The target was a probable molybdenum cofactor guanylyltransferase from Bacillus cereus.

Target sequence: MSKWAGIVLAGGMSSRFGEPKALASWQGSTFIEHILKVMTSALQEVVVISHSDIKERVEQFVQVPVIEDIPHYKGDGPLAGIVSGMEYIEADWYAIMPCDAPNVSQEWFTILLEQTSKEYDAVVPIINGRKQPLLAAYHNRVKEKIYALLQEEKRSMGQLLSQCNVKYIAGEDVQANADWFINVNTKEEYVQAQKDLSNE

Starting minibinder sequence: SHRELVARFLRALTDEEAEEFIRFFYREVLGDEDAEDIAITGYMEEMVERQLEKMSPEEFEEFLKKNELFYEIYLRVQ

Predicted complex (target, then binder):
Amino acid sequence: MSKWAGIVLAGGMSSRFGEPKALASWQGSTFIEHILKVMTSALQEVVVISHSDIKERVEQFVQVPVIEDIPHYKGDGPLAGIVSGMEYIEADWYAIMPCDAPNVSQEWFTILLEQTSKEYDAVVPIINGRKQPLLAAYHNRVKEKIYALLQEEKRSMGQLLSQCNVKYIAGEDVQANADWFINVNTKEEYVQAQKDLSNE
Amino acid sequence: SHRELVARFLRALTDEEAEEFIRFFYREVLGDEDAEDIAITGYMEEMVERQLEKMSPEEFEEFLKKNELFYEIYLRVQ
Repeated sequence: MSKWAGIVLAGGMSSRFGEPKALASWQGSTFIEHILKVMTSALQEVVVISHSDIKERVEQFVQVPVIEDIPHYKGDGPLAGIVSGMEYIEADWYAIMPCDAPNVSQEWFTILLEQTSKEYDAVVPIINGRKQPLLAAYHNRVKEKIYALLQEEKRSMGQLLSQCNVKYIAGEDVQANADWFINVNTKEEYVQAQKDLSNE
Repeated sequence: SHRELVARFLRALTDEEAEEFIRFFYREVLGDEDAEDIAITGYMEEMVERQLEKMSPEEFEEFLKKNELFYEIYLRVQ
């Protein structure tokens, strides 16, 4: 039986957003609280990867471990965050989640987990014509590929995927609800999302 | 300071300019030739900001010179 874990990429300060997105207010709590509620309902173990600047504050809102990147790769992006989570929790498969989509559903993780099999290193959705490598699942065997990339000073998820046997899934083919993937990436999107929910 | 200049530069970008800037960074600095196929997330933007902070001021300027729009913005916020 496969063991599943979650890795939440909380990040840190963002000059353009003006505050840590993970800690921004969302429907009476924070982005990270909403995301963790969903992930801990679907997955056996979950770890949060946080930049040191906000780690202590994130810990105030969550009931799961909060860790930083492995020191040697600190600030080296999603590859560093994913591999740090993989070192912290032993599992067969890992579901990755950024803090950008606080409206995600528990059903999405069920769909992701159903799409995995031993022949694939990763399951990656395609939403609106774009690959979503940070809303995806990875087998633990990709850990060595991640380390190899980091040692070569490579940082991109695209470079990881090019070395993986990837199952790409169209959201429509698995009946994913588009509302689960509404990204809150800008102040305008944040304000509009809050307004829509408040007025309803 | 260099950190403050990076922050001012990034804040001067519109949402559309920021997306293009992240893809520009991925192509030119990270060597990711398939950057157009990947959805841009806030986590990627944060990583780019941290990487820019690690550049020397000279490296930052030389990188921005590769794109006329971004170099013009850089000169404006200096």

All structures and binding outcomes here were predicted, and none was measured.

## Variant 1: position 30

When Leu30 to Gln was introduced, predicted binding probably declined, so the starting sequence remained the working design. Leu30, in the binder's second helix, lay against target Arg155 and hydrogen-bonded through its backbone to target Gln159. Gln kept both contacts, reached target Lys154 and bonded to the Arg155 backbone. These contacts did not explain a decline.

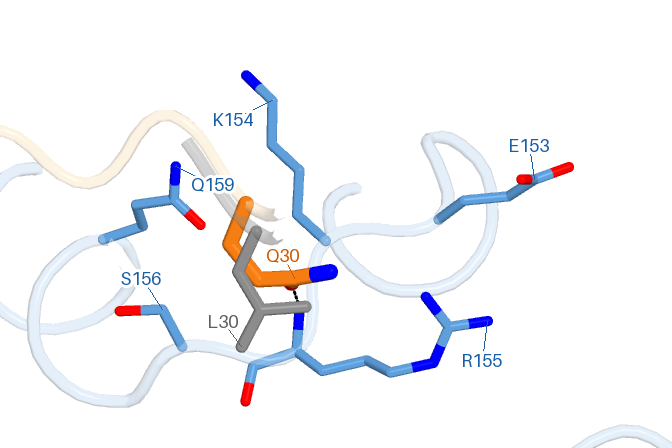
Leu30 to Gln, with the old side chain gray, the new one orange and target residues, including Lys154, Arg155 and Gln159, blue. Here and below, any dashes link polar atoms that lie close in one sampled model; only those that persist from model to model count as bonds in the text.

## Variant 2: positions 38 and 50

Swapping Ile38 to Phe and Arg50 to Tyr was neutral for predicted affinity, and neither was kept. In the binder's central loop, Ile38 touched target Lys131 and Pro133, while the larger Phe also reached Met157, Gly158 and Leu161. In the third helix, Tyr50 traded a hydrogen bond to the target's Met13 backbone for contact with its His51 and Gly75. Gains and losses may have cancelled.

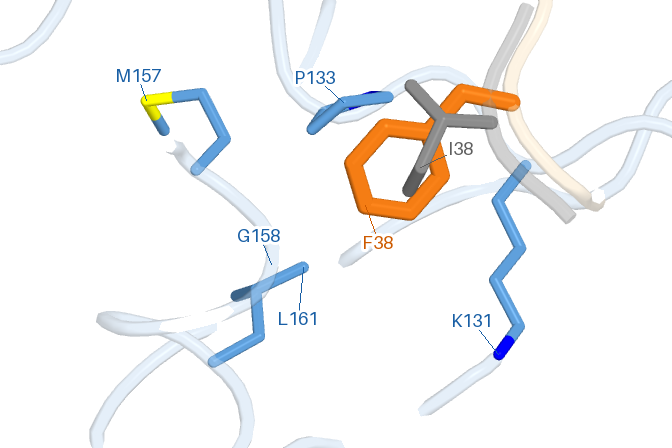
Ile38 to Phe, with target Lys131, Pro133, Met157, Gly158 and Leu161.

## Variant 3: position 42

Gly42 to Asn had essentially no effect on modelled binding and was dropped. The backbone hydrogen bond to target Asp100 survived, and the new side chain met target Lys21. Binder Glu45, however, lost its salt bridge to target Arg16, possibly offsetting that gain.

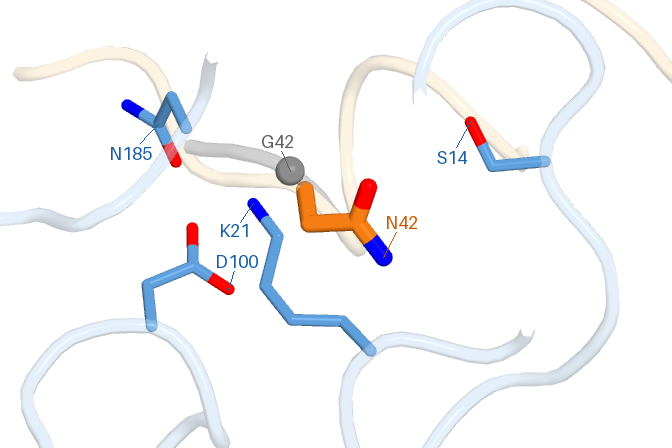
Gly42 to Asn, with target Ser14, Lys21, Asp100 and Asn185.

## Variant 4: positions 37 and 38

Consider Asp37 to Glu with Ile38 to Phe: predicted affinity was neither raised nor lowered. The longer Glu kept the backbone pairing with target Lys131 and added a salt bridge to it, while Phe again reached target Met157 and Leu161. Small losses, including binder Tyr43's contact with target Gly77, accompanied these gains. The working design stayed unchanged.

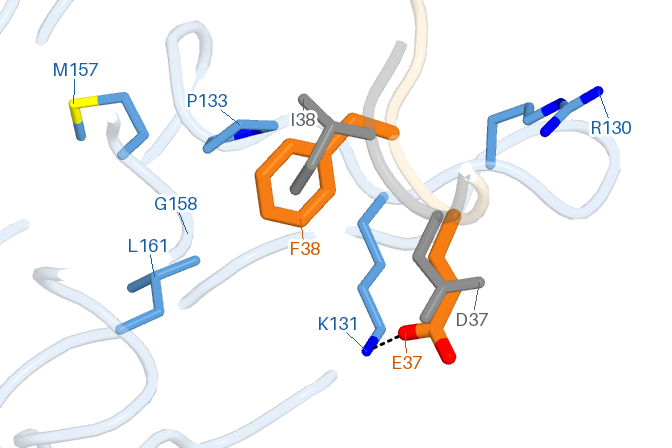
Asp37 to Glu and Ile38 to Phe, with target Lys131, Pro133, Met157 and Leu161.

## Variant 5: position 40

Ile40 to Leu neither helped nor hurt computed binding and was left out. This loop residue only grazed target Asn185 as Ile, and as Leu it hydrogen-bonded to target Asn183 through its backbone. Neither side chain appeared to contribute much.

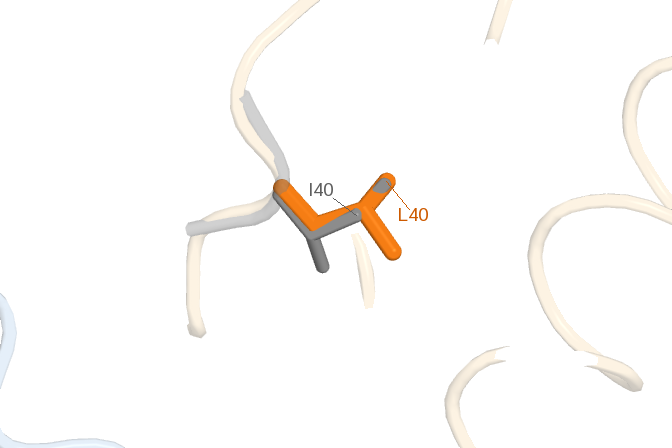
Ile40 to Leu, with no target residue near enough to draw.

## Variant 6: positions 13, 38, 41 and 51

When Leu13 to Phe, Ile38 to Asp, Thr41 to Val and Gln51 to Asn went in together, predicted binding held steady. Phe13 remained at the fringe of target Arg16, Asp38 lost target Lys131, and the nonpolar Val41 settled against target Pro98. The shorter Asn51 gave up hydrogen bonds to target Gly75 and Asp76. Those losses seemed tolerable in this combination, but nothing was carried forward.

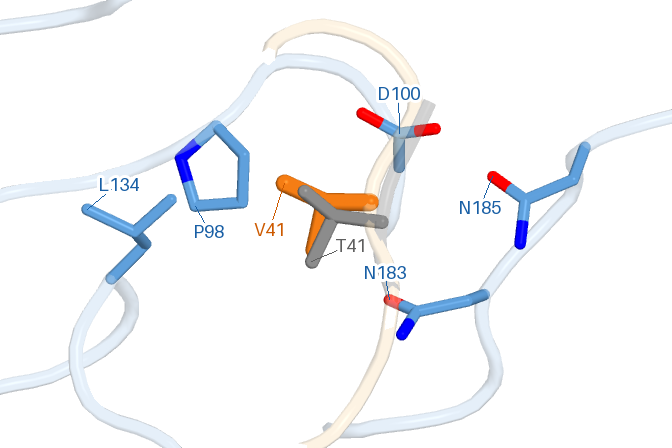
Thr41 to Val, with target Pro98, Asp100 and Leu134.

## Variant 7: position 18

The Ala18 to Tyr swap was neutral for predicted affinity and was not retained. Both side chains rested on target Arg16. With Tyr present, binder Leu10 lost its contacts with that arginine, suggesting that the ring merely displaced an existing partner.

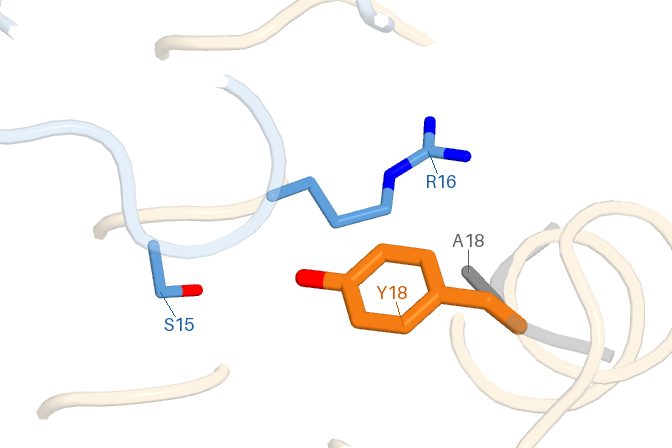
Ala18 to Tyr, with target Ser15 and Arg16.

## Variant 8: positions 11, 13, 36 and 50

Arg11 to Asn, Leu13 to Trp, Glu36 to Asp and Arg50 to Val had no net effect on modelled binding, and none was kept. Asn11 largely let go of target Ser15, while the bulky Trp13 reached target Arg16. Asp36 preserved a backbone hydrogen bond to target Arg130. Val50 lost the bond to target Met13 and only brushed target Gly75.

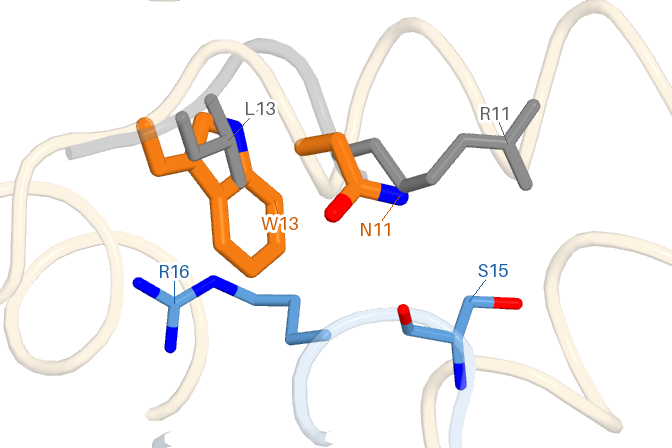
Arg11 to Asn and Leu13 to Trp, with target Ser15 and Arg16.

## Variant 9: positions 38, 41, 43 and 50

Take Ile38 to Phe, Thr41 to Val, Tyr43 to Glu and Arg50 to Tyr together: predicted affinity rose, and this became the working design. Phe38 extended to target Met157, Gly158 and Leu161, Val41 made hydrophobic contact with target Pro98 and Leu134, and Tyr50 lay against target Gly75.

Tyr43 had covered target Leu9, Ala10, Gly11, Gly77 and Pro78. Glu kept only Pro78 and hydrogen-bonded to target His51, at the price of approaching the target's negatively charged Asp69. The other three swaps had appeared in neutral variants, which made Glu43 a tempting explanation, but it was never tried alone and the combination may have mattered.

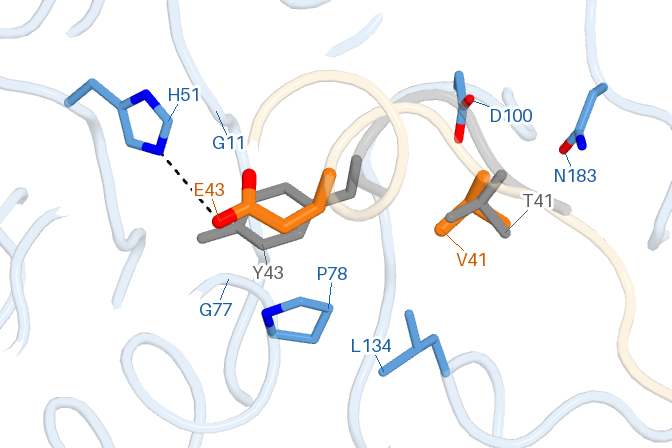
Tyr43 to Glu and Thr41 to Val, with target His51, Pro78, Asp100 and Leu134.

## Variant 10: positions 7 and 49

Ala7 to Thr with Glu49 to His neither helped nor hurt computed binding, so both were dropped. Position 7, in the first helix, lost a marginal contact with target Ser15. His49 still hydrogen-bonded to that serine, though no longer to its backbone, so a different polar partner apparently sufficed.

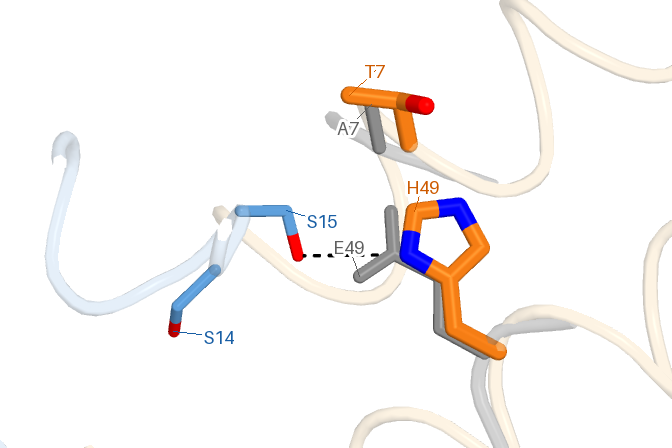
Glu49 to His and Ala7 to Thr, with target Ser14 and Ser15.

## Variant 11: position 50

When Tyr50 to Glu was introduced into the working design, predicted binding declined, and Tyr stayed. The ring had rested on target Gly75, whereas Glu scarcely reached target Gly75 or His51. Lost packing may have contributed, but Arg and Val had been tolerated in the earlier background. Placing another negative charge on a helix already carrying binder Glu43 and Glu46 may therefore also have mattered.

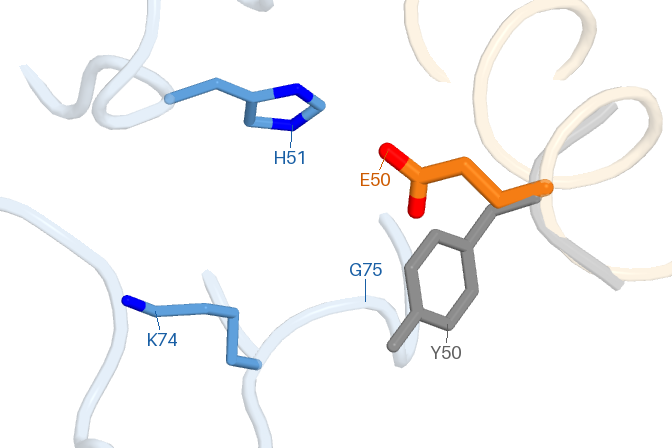
Tyr50 to Glu, with target His51, Lys74 and Gly75.

## Variant 12: position 11

The Arg11 to Gln swap left predicted affinity about the same and was not adopted. Gln stayed against target Ser15 and added a hydrogen bond to its backbone. Such a bond may gain little if it simply replaces one to water.

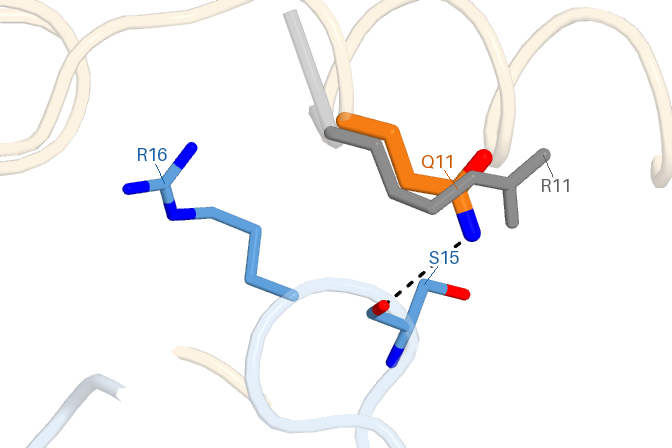
Arg11 to Gln, with target Ser15 and Arg16.

## Variant 13: position 30

Leu30 to Gln, tried on the current working design, had a favorable effect on modelled binding and was kept. As in variant 1, Gln preserved the contacts with target Arg155 and Gln159 and hydrogen-bonded to the Arg155 backbone, which a leucine side chain cannot do. The same swap had probably hurt earlier, so its value seemed to depend on the swaps from variant 9. The contacts did not reveal why.

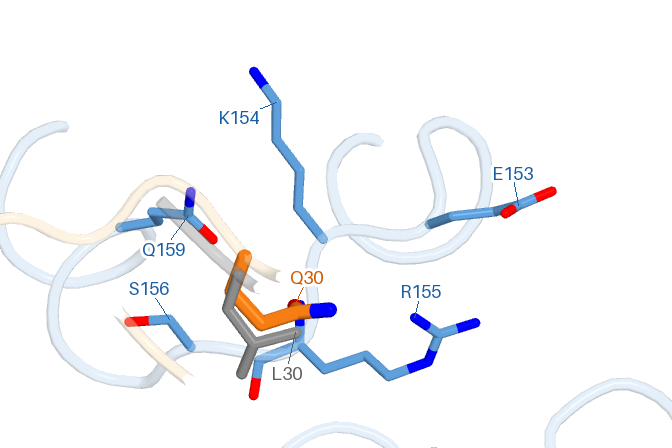
Leu30 to Gln, with target Glu153, Lys154, Arg155, Ser156 and Gln159.

## Variant 14: positions 25 and 37

Consider Phe25 to Tyr with Asp37 to Glu: predicted affinity rose slightly, and both joined the working design. Phe25 had no consistent target contact, and Tyr just grazed target Arg155. Glu37 kept the backbone pairing and salt bridge that Asp by then made with target Lys131. Binder Gln30 also gained contact with target Lys154 and a hydrogen bond to the target's Glu153 backbone. The benefit may thus have been indirect, and neither swap could be credited alone.

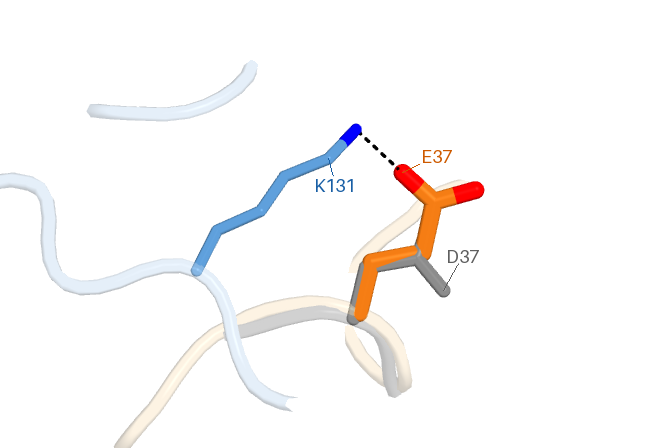
Asp37 to Glu, with target Lys131.

## Variant 15: positions 26, 39, 46 and 51

Tyr26 to Asn, Ala39 to Trp, Glu46 to His and Gln51 to Asn together hurt computed binding severely and were discarded. Asn26 lost contact with target Ser156. Trp39 spread over target Arg130, Gln132, Phe181 and Asn183 but gave up alanine's backbone pairing with target Lys131. His46 exchanged a hydrogen bond to the target's Gly12 backbone for one to its His51, and Asn51 kept target Gly75 but lost target Arg155.

Binder Gln30 also lost its bonds to target Glu153 and Gln159. The bulky Trp may have pushed the loop out of register, although no single swap was isolated.

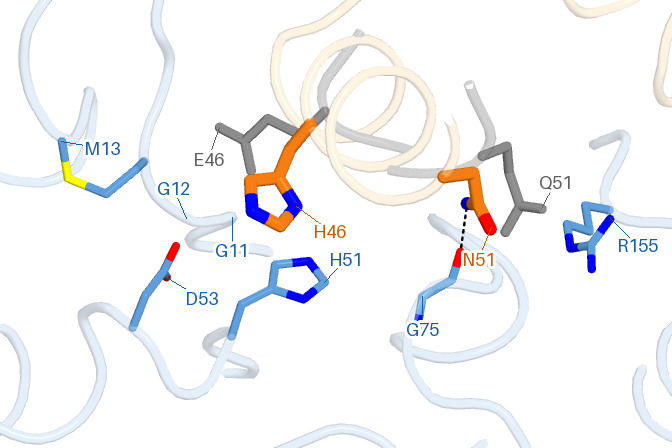
Glu46 to His and Gln51 to Asn, with target Gly12, His51, Gly75 and Arg155.

## What the predictions favored

The best design was variant 14, predicted to bind far better than the start. It carried Phe25 to Tyr, Leu30 to Gln, Asp37 to Glu, Ile38 to Phe, Thr41 to Val, Tyr43 to Glu and Arg50 to Tyr.

Final sequence: SHRELVARFLRALTDEEAEEFIRFYYREVQGDEDAEEFAIVGEMEEMVEYQLEKMSPEEFEEFLKKNELFYEIYLRVQ

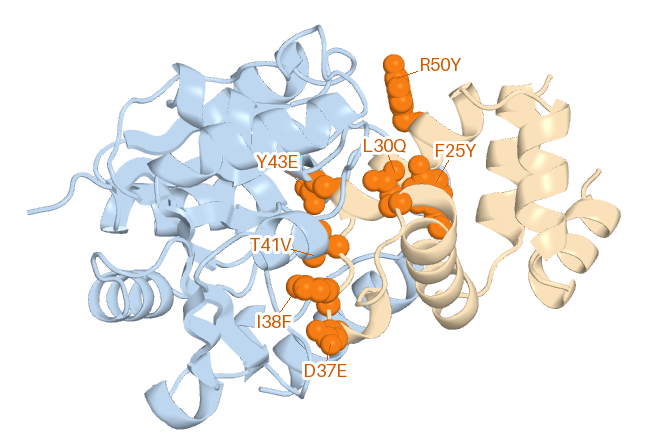
The final complex, with the target pale blue, the binder pale orange and side chains that differ from the start as orange spheres.

The predictions favored a binder loop that paired its backbone with target Lys131 through an acidic residue at 37 and a small one at 39. They also favored, as a set, an aromatic at 38 against target Pro133 and Leu161, a small hydrophobe at 41 against target Pro98, Glu at 43 beside target Pro78, and Tyr at 50 over target Gly75. With that set in place, Gln was preferred at 30, where its amide could bond to the backbone around target Arg155.

Several original contacts persisted: binder Asp15 formed a salt bridge with target Arg16, binder Glu46 and Glu49 hydrogen-bonded to target Gly12 and Ser15, and binder Tyr26 and Asp32 met target Ser156. Swaps around target Ser15 and Arg16 brought no predicted gain. The models argued against Glu at 50, and against the combination that enlarged 39, shortened 26 and 51 and replaced Glu46.